# Point mutations in a minibinder against a Gemmatimonadetes blue copper domain protein

The starting design is an 80-residue minibinder modelled against a blue (type 1) copper domain-containing protein from Gemmatimonadetes. All structures and binding outcomes here are computational predictions, and none has been measured.

Target sequence: MRRREFVAALTGVLALAACGDGAGPGTPPAAPPTAPPPPPPGPVPGANVTVNIEDNAFVDPAGRRNGDAEVTIRSGETVGWRHVGANPHTVTSTDVPSGAQAFDSRTMNHNDTFTVTPSVAGTYVYYCATHPSIMVGARIIVT

Starting design: SFRRIKRALKRFFDRLFRILNEARRRGLDLEFIITARAGGRELTETFRHRKDSDSIEDDARFEEIFEKVLHFFKHFFHHQ

Predicted complex (target, then binder):
Amino acid sequence: MRRREFVAALTGVLALAACGDGAGPGTPPAAPPTAPPPPPPGPVPGANVTVNIEDNAFVDPAGRRNGDAEVTIRSGETVGWRHVGANPHTVTSTDVPSGAQAFDSRTMNHNDTFTVTPSVAGTYVYYCATHPSIMVGARIIVT
Amino acid sequence: SFRRIKRALKRFFDRLFRILNEARRRGLDLEFIITARAGGRELTETFRHRKDSDSIEDDARFEEIFEKVLHFFKHFFHHQ
């Protein structure tokens, strides 16, 4: 078996179809205007650091997303999340340090906020329970 | 290694999700045709979004496609 010919290719084909299914093809599809992303909302009250919840990502203050997203706080500081998207999301812990409390925001909708004030040092990992494959592996580091 | 491929796939599917959500906001139909090839094997998955689709069901189906692609590469790298 030839070990040197690992050819792994991922080919995505994007096809955007503007469908004129209304009263017929009376309106040609316009090129979708590139709307700027909405500005991030202000900080969450009482939070030392804020993570945005977008469709479909956790976005840290440095702009890192999901499994790359990470915030570092000292014990007793507060992490806040603000939902800036349109789709329902959660902030649900998957791994917490020994002796720490797990957390679950339950369903959050646009403009909802959630906060956690962890006291136990270590790495807290969380995900979105409504997007359990893509919105995973975001972290809080408590020193 | 498979860990690097897994990370790259997550970032690729994150980008596709961003495109899907933009199509949703604009009321556009959308189709993704995703082909993975490794070692003479091939997996092709098609995702179709219609402007009247239910977003919860669409997101679940799109995540299923991600899991299929992930397992395709996991199988290839763990059985070589």

Two binder helices lie against target loops. From helix 1, Arg11 and Asp14 form salt bridges with target Asp68 and Arg65, Phe13 and Phe17 meet target Ile134, and Asn21 reaches target Asp55 and Asn87. From helix 2, Asp59, Glu63, Phe66 and Glu67 line the target loop spanning His131 to Ile134. Binder strand 1 pairs with the target's N-terminal segment through backbone hydrogen bonds.

Each mutation is made in the binder and judged against the reference, the best design so far, beginning with the starting design.

## Asn21Asp

Carrying Asn21Asp, the binder is predicted to be severely impaired in binding relative to the reference, which is retained. In helix 1, Asn21 rests against target Asp55 and hydrogen bonds to its backbone and to target Asn87. The variant cannot be placed reliably, so its contacts are unknown. Aspartate lacks the amide's hydrogen bond donor and would bring negative charge beside Asp55, and either could explain the loss.

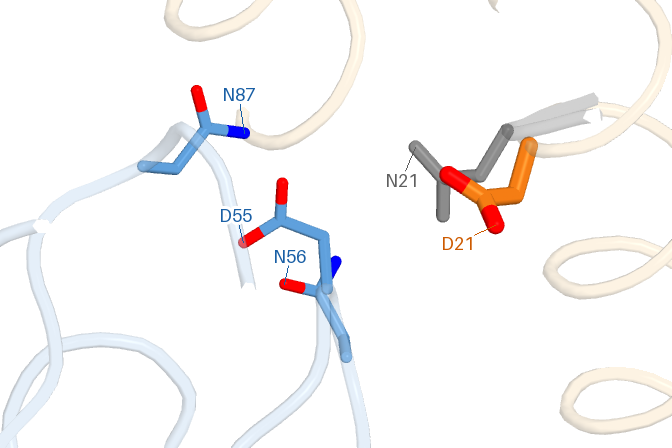
Asn21Asp with target Asp55, Asn56 and Asn87, showing the old side chain in gray, the new one in orange and target residues in blue. Here and below, any dashes link polar atoms that lie close in one sampled model; the description keeps to bonds found in a majority of the models.

## Glu31Lys

The computed result for Glu31Lys is tighter binding, and this design becomes the reference. In strand 1, Glu31 makes a backbone hydrogen bond with target Ala15, whereas Lys31 only grazes target Leu14 and Ala15. The reversed charge finds no evident partner, and these contacts do not explain the gain.

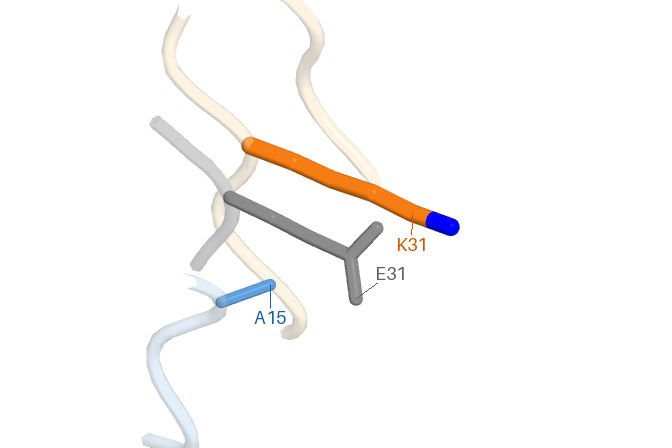
Glu31Lys beside target Ala15.

## Arg15Glu

Of the reference and the Arg15Glu variant, the better predicted binder by far is the reference, which stays. Neither residue at this helix 1 position holds a steady target contact. Elsewhere, binder Glu63 gains a hydrogen bond to target Ser133, but binder Lys10 and Ile56 lose contact with target Val136 and Pro88, respectively. The charge reversal may act indirectly, by altering how the helices sit.

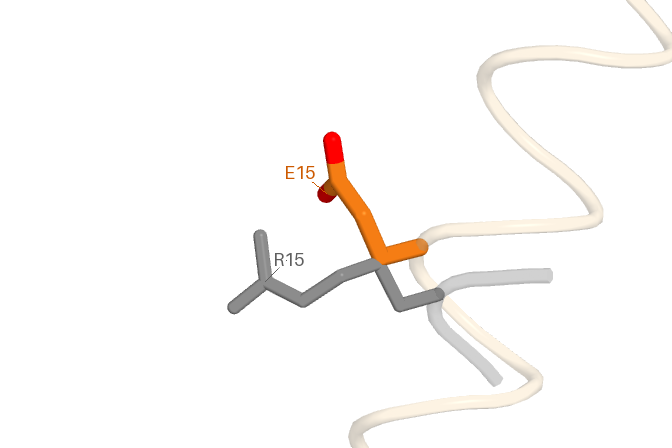
Arg15Glu, with no target residue near enough to draw.

## Ile5Phe

With Ile5Phe, predicted binding goes up, and the mutation joins Glu31Lys in the reference. In helix 1, Ile5 lies against target Phe6, but Phe5 has no lasting target partner, and binder Glu67 also loses its packing against target Ser133. The contacts offer no reason for the improvement.

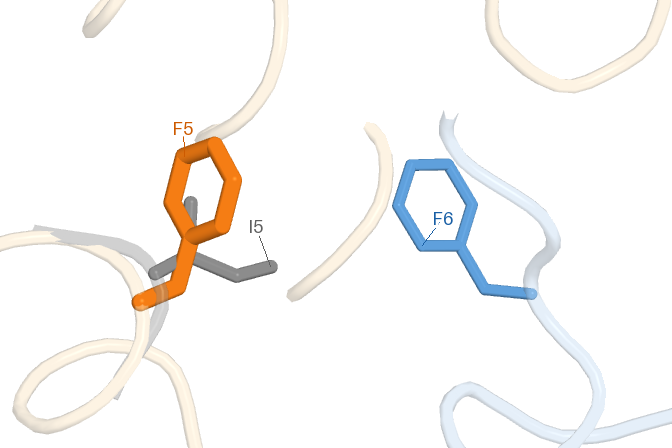
Ile5Phe beside target Phe6.

## Arg26Gln

Carrying Arg26Gln, the binder is essentially unchanged in predicted binding, and the reference stands. Arg26 in helix 1 only brushes target Pro33, and glutamine makes no persistent contact. The positive charge here appears to contribute little.

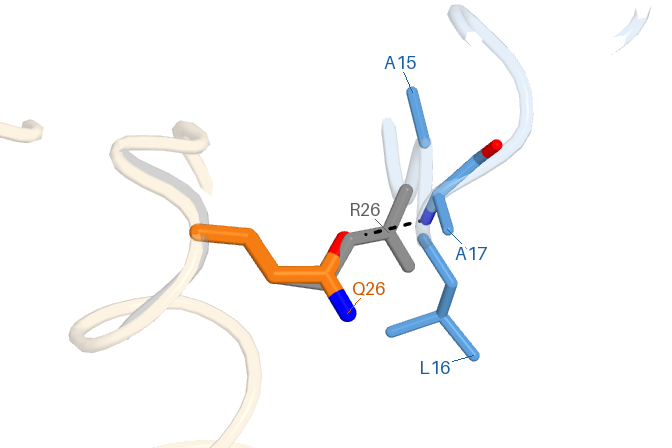
Arg26Gln with target Ala15, Leu16 and Ala17, the old binder superposed on the new pose.

## Arg37Lys

Computed binding for Arg37Lys is about the same as for the reference, so the mutation is not kept. In strand 1, Arg37 has glancing contact with target Val7 and Ala9, which lysine does not sustain, while binder Glu67 regains its packing against target Ser133. A neutral result is reasonable for an exchange that preserves charge at a marginal contact.

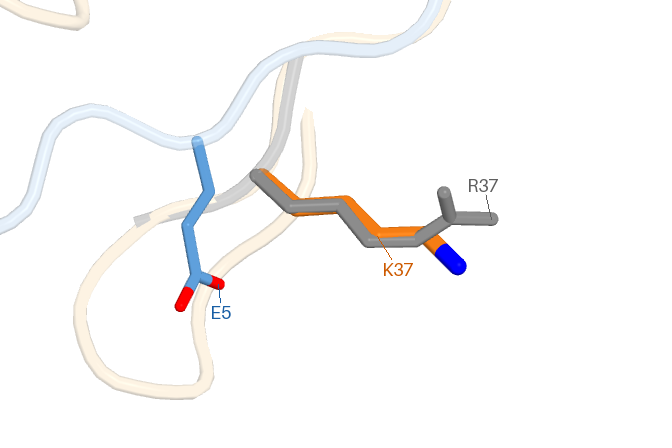
Arg37Lys with target Glu5, the old binder superposed on the new pose.

## Asp59Glu

Between the reference and the Asp59Glu variant, the prediction strongly favors the reference, and Asp59 remains. This helix 2 aspartate hydrogen bonds to target Asn56 and His131 and sits against the histidine. Glutamate touches both and still bonds to His131, but trades the Asn56 bond for one to target Asn87 and approaches the like charge of target Asp55.

The pose shifts. Binder Asp14, Ser55 and Glu63 gain contacts with target Arg65, Asn87 and Ser133, respectively. However, binder Phe13 leaves target Ile134, and binder Asn21 and Glu63 lose their respective hydrogen bonds to Asn87 and the Ile134 backbone. An extra methylene seems enough to disturb this closely fitted polar site.

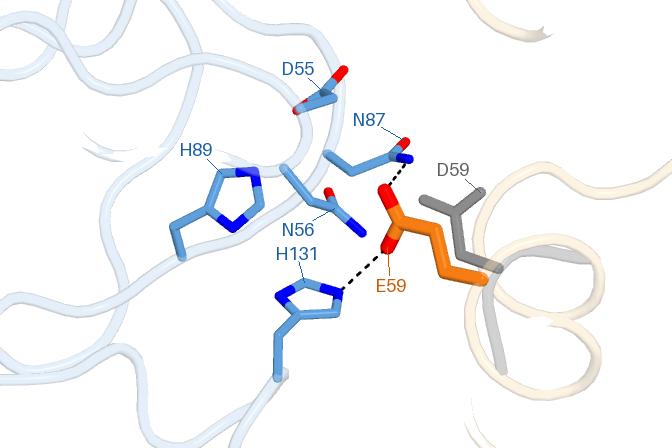
Asp59Glu among target Asp55, Asn56, Asn87, His89 and His131, the old binder superposed on the new pose.

## Phe73Arg

With Phe73Arg, predicted binding falls sharply, and the mutation is discarded. Both side chains reach from helix 2 to target Phe6, but the variant loses the hydrogen bond from binder Asn21 to target Asn87. A charged side chain is plausibly a poor substitute for an aromatic ring in nonpolar surroundings, even when contact persists.

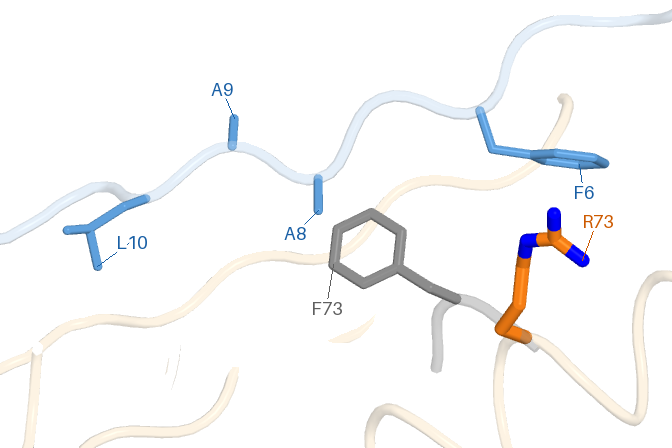
Phe73Arg with target Phe6, Ala8, Ala9 and Leu10.

## Arg26Pro

Carrying Arg26Pro, the binder is greatly impaired in modelled binding, so the reference holds. The light contact with target Pro33 disappears. Binder Ile19 gains contact with target Leu14, and binder Asp29 and Lys31 gain backbone hydrogen bonds with target Ala17 and Ala15, but binder Asn21 loses its bond to target Asn87. Since glutamine is tolerated here, the likely cause is proline itself, which restricts the backbone and cannot donate a helical hydrogen bond.

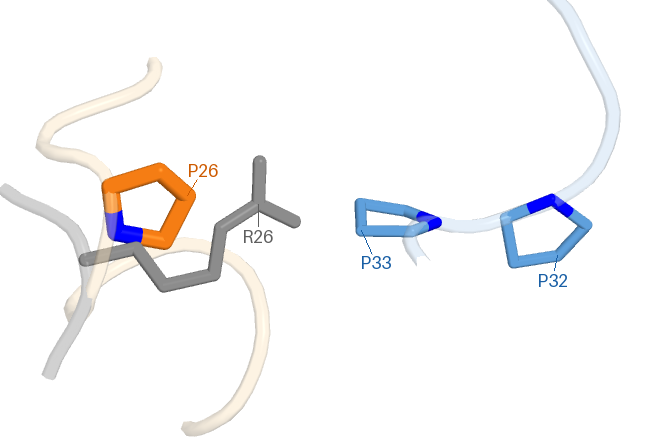
Arg26Pro beside target Pro32 and Pro33.

## Phe77Glu

The computed result for Phe77Glu is essentially unaltered binding, and the mutation is not adopted. Phe77 in helix 2 has no stable target contact, and glutamate merely skims target Phe6. Binder Ile19 and Phe32 gain contact with target Leu14, and binder Lys31 gains a backbone hydrogen bond with target Ala15. Added contact with this N-terminal segment apparently need not bring a benefit.

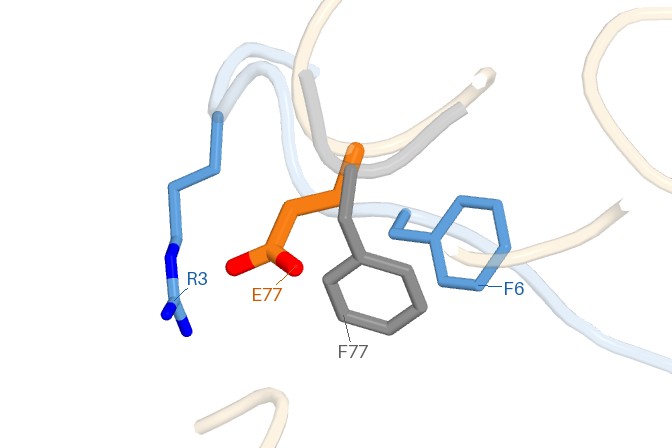
Phe77Glu with target Arg3 and Phe6.

## Lys10Leu

Of the reference and the Lys10Leu variant, the better predicted binder is the variant, which becomes the reference and retains Ile5Phe and Glu31Lys. In helix 1, Lys10 touches target Val136, while leucine lies against both Val136 and target Ile134. The pose shifts, bringing binder Phe62 against Ile134 and binder Glu67 against target Ser133. Leucine probably suits this nonpolar patch because it extends the hydrophobic cluster around Ile134 without bringing a charge.

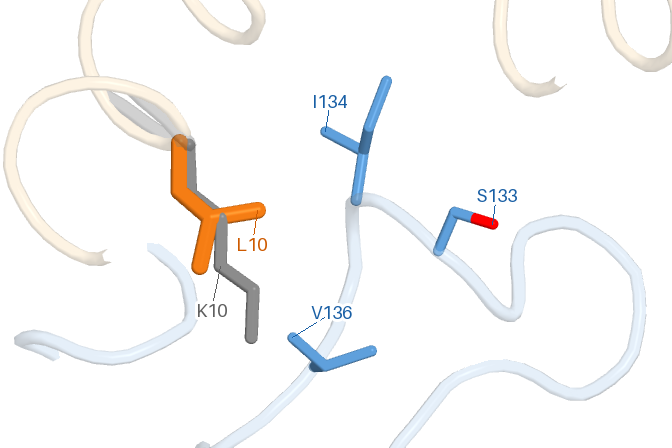
Lys10Leu with target Ser133, Ile134 and Val136, the old binder superposed on the new pose.

## Leu10Val

With Leu10Val, predicted binding goes down, and Leu10 is kept. Valine preserves the contact with target Ile134 but no longer reaches target Val136. Of the residues tried here, only leucine spans both, suggesting that length matters along with hydrophobicity. Valine's lower helix propensity may also contribute.

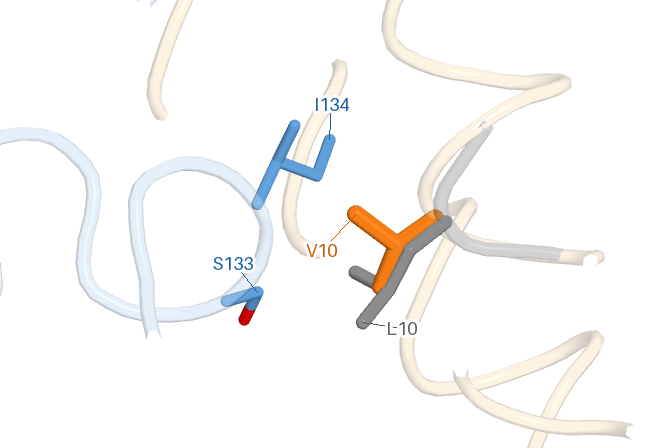
Leu10Val with target Ser133 and Ile134, the old binder superposed on the new pose.

## Glu63Tyr

Carrying Glu63Tyr, the binder is impaired in predicted binding, and the reference is retained. Glu63 in helix 2 nestles against target His131, Ser133 and Ile134 and hydrogen bonds to the backbone of the latter two. Tyrosine still touches His131 and Ile134 and bonds to the backbone and side chain of Ser133, but loses the Ile134 backbone bond.

Binder Asp14 and Ser55 gain contacts with target Arg65 and Asn87, while binder Leu10, Phe13 and Asn21 lose theirs with target Val136, Ile134 and Asn87, respectively. The bulky ring seems to unsettle the surrounding interface while only partly replacing the carboxylate.

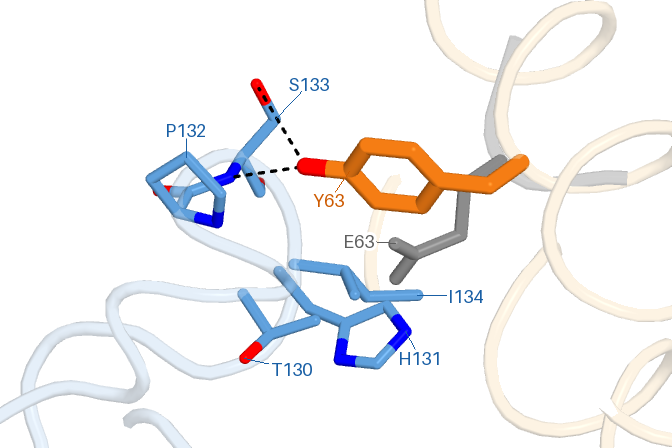
Glu63Tyr with target Thr130 through Ile134, the old binder superposed on the new pose.

## Arg18Glu

Computed binding for Arg18Glu is about level with the reference, which stays. Arg18 in helix 1 lies against target Arg65 despite their like charges. Glutamate keeps the contact and forms a salt bridge, and the pose shifts. The pairing may yield little because of its desolvation cost, or because binder Asp14 already partners Arg65.

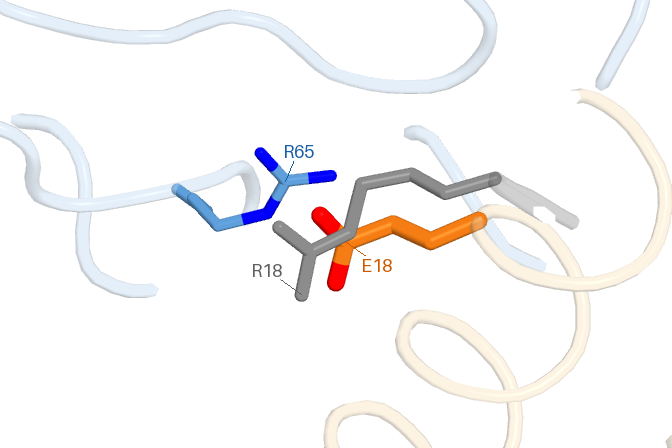
Arg18Glu beside target Arg65.

## Arg37Lys in the Leu10 background

Between the reference, now containing Leu10, and its Arg37Lys variant, the prediction favors neither, and Arg37 remains. Neither side chain keeps a target contact in this background, consistent with a small role for this strand position.

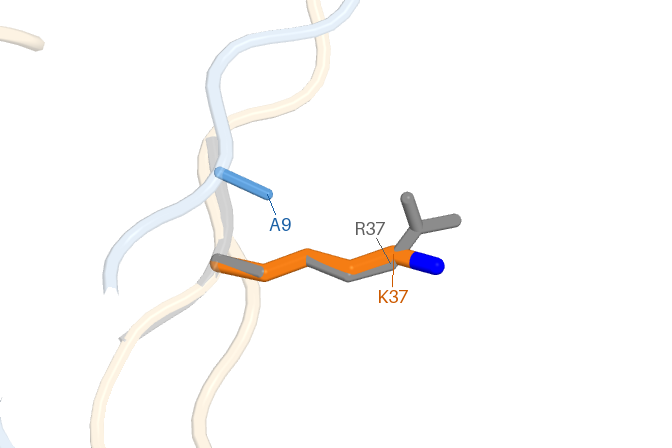
Arg37Lys with target Ala9, the old binder superposed on the new pose.

## Phe12Asn

With Phe12Asn, predicted binding stays about where it is, and the mutation is not carried forward. Phe12 in helix 1 has only faint contact with target Gly12, and asparagine has no steady partner. Although the pose shifts, this ring appears dispensable.

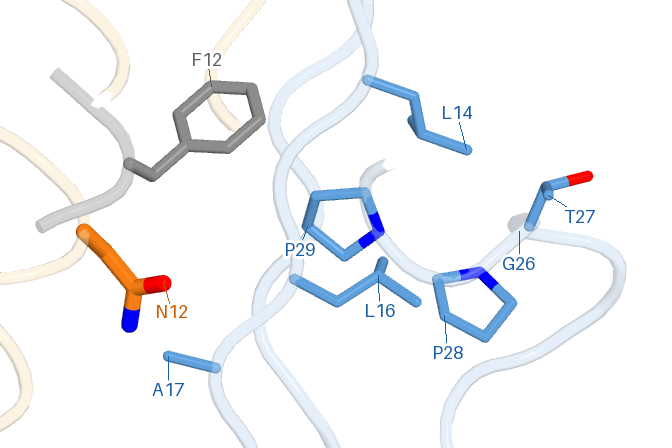
Phe12Asn with target Leu14, Leu16, Ala17 and Gly26 through Pro29.

## Glu63Phe

Carrying Glu63Phe, the binder is predicted to bind far more weakly than the reference, which is kept. Phenylalanine touches target His131 and Ile134 but cannot make glutamate's hydrogen bonds to the target backbone at Ser133 and Ile134. The pose shifts, with the same gains and losses elsewhere as for tyrosine, plus a contact between binder Leu9 and target Leu10. Tyrosine retains some hydrogen bonding and suffers less, suggesting that polar bonds to this loop are central to the position's role.

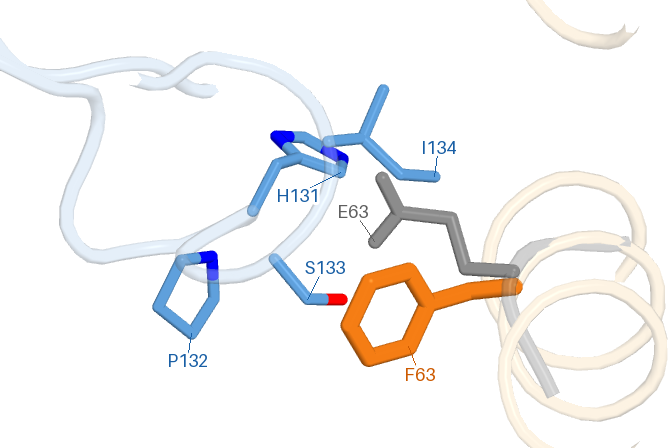
Glu63Phe with target His131 through Ile134, the old binder superposed on the new pose.

## The design with Ile5Phe, Lys10Leu and Glu31Lys

The best design overall carries Ile5Phe, Lys10Leu and Glu31Lys. It is predicted to bind far better than the starting design, and its interface is modelled with confidence.

Final design: SFRRFKRALLRFFDRLFRILNEARRRGLDLKFIITARAGGRELTETFRHRKDSDSIEDDARFEEIFEKVLHFFKHFFHHQ

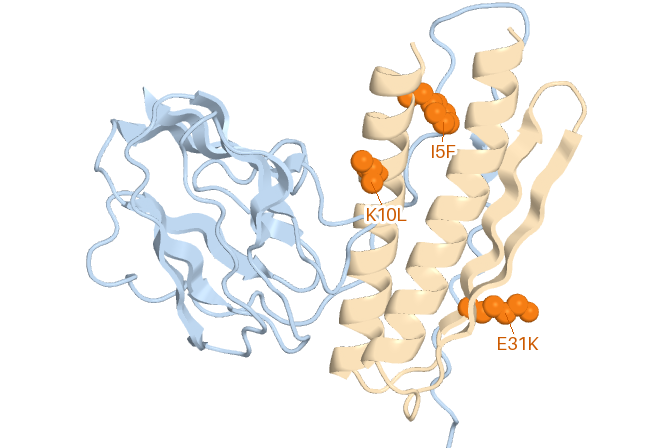
The final complex, with the target in pale blue, the binder in pale orange and side chains that differ from the start as orange spheres.

The predictions favor a binder whose helices surround target Ile134 with nonpolar side chains, here Leu10, Phe13, Phe17, Phe62 and Phe66, with leucine at position 10 also reaching target Val136. Around this cluster they favor closely fitted polar groups: an amide at binder position 21 for target Asp55 and Asn87, a short carboxylate at 59 for target Asn56 and His131, and glutamate at 63 for the target backbone at Ser133 and Ile134. Salt bridges from binder Arg7 and Arg11 to target Asp68, and from binder Asp14 to target Arg65, are present but untested by mutation. The initial strand pairing is absent from the final interface, and binder Phe5 and Lys31 are favored for reasons the contacts do not reveal.

In the binder, the predictions disfavor aspartate at 21, the longer glutamate at 59, aromatic rings at 63 and the shorter valine at 10. They also disfavor glutamate at 15, proline at 26 and arginine at 73, so positions outside the main interface cannot be assumed free to change.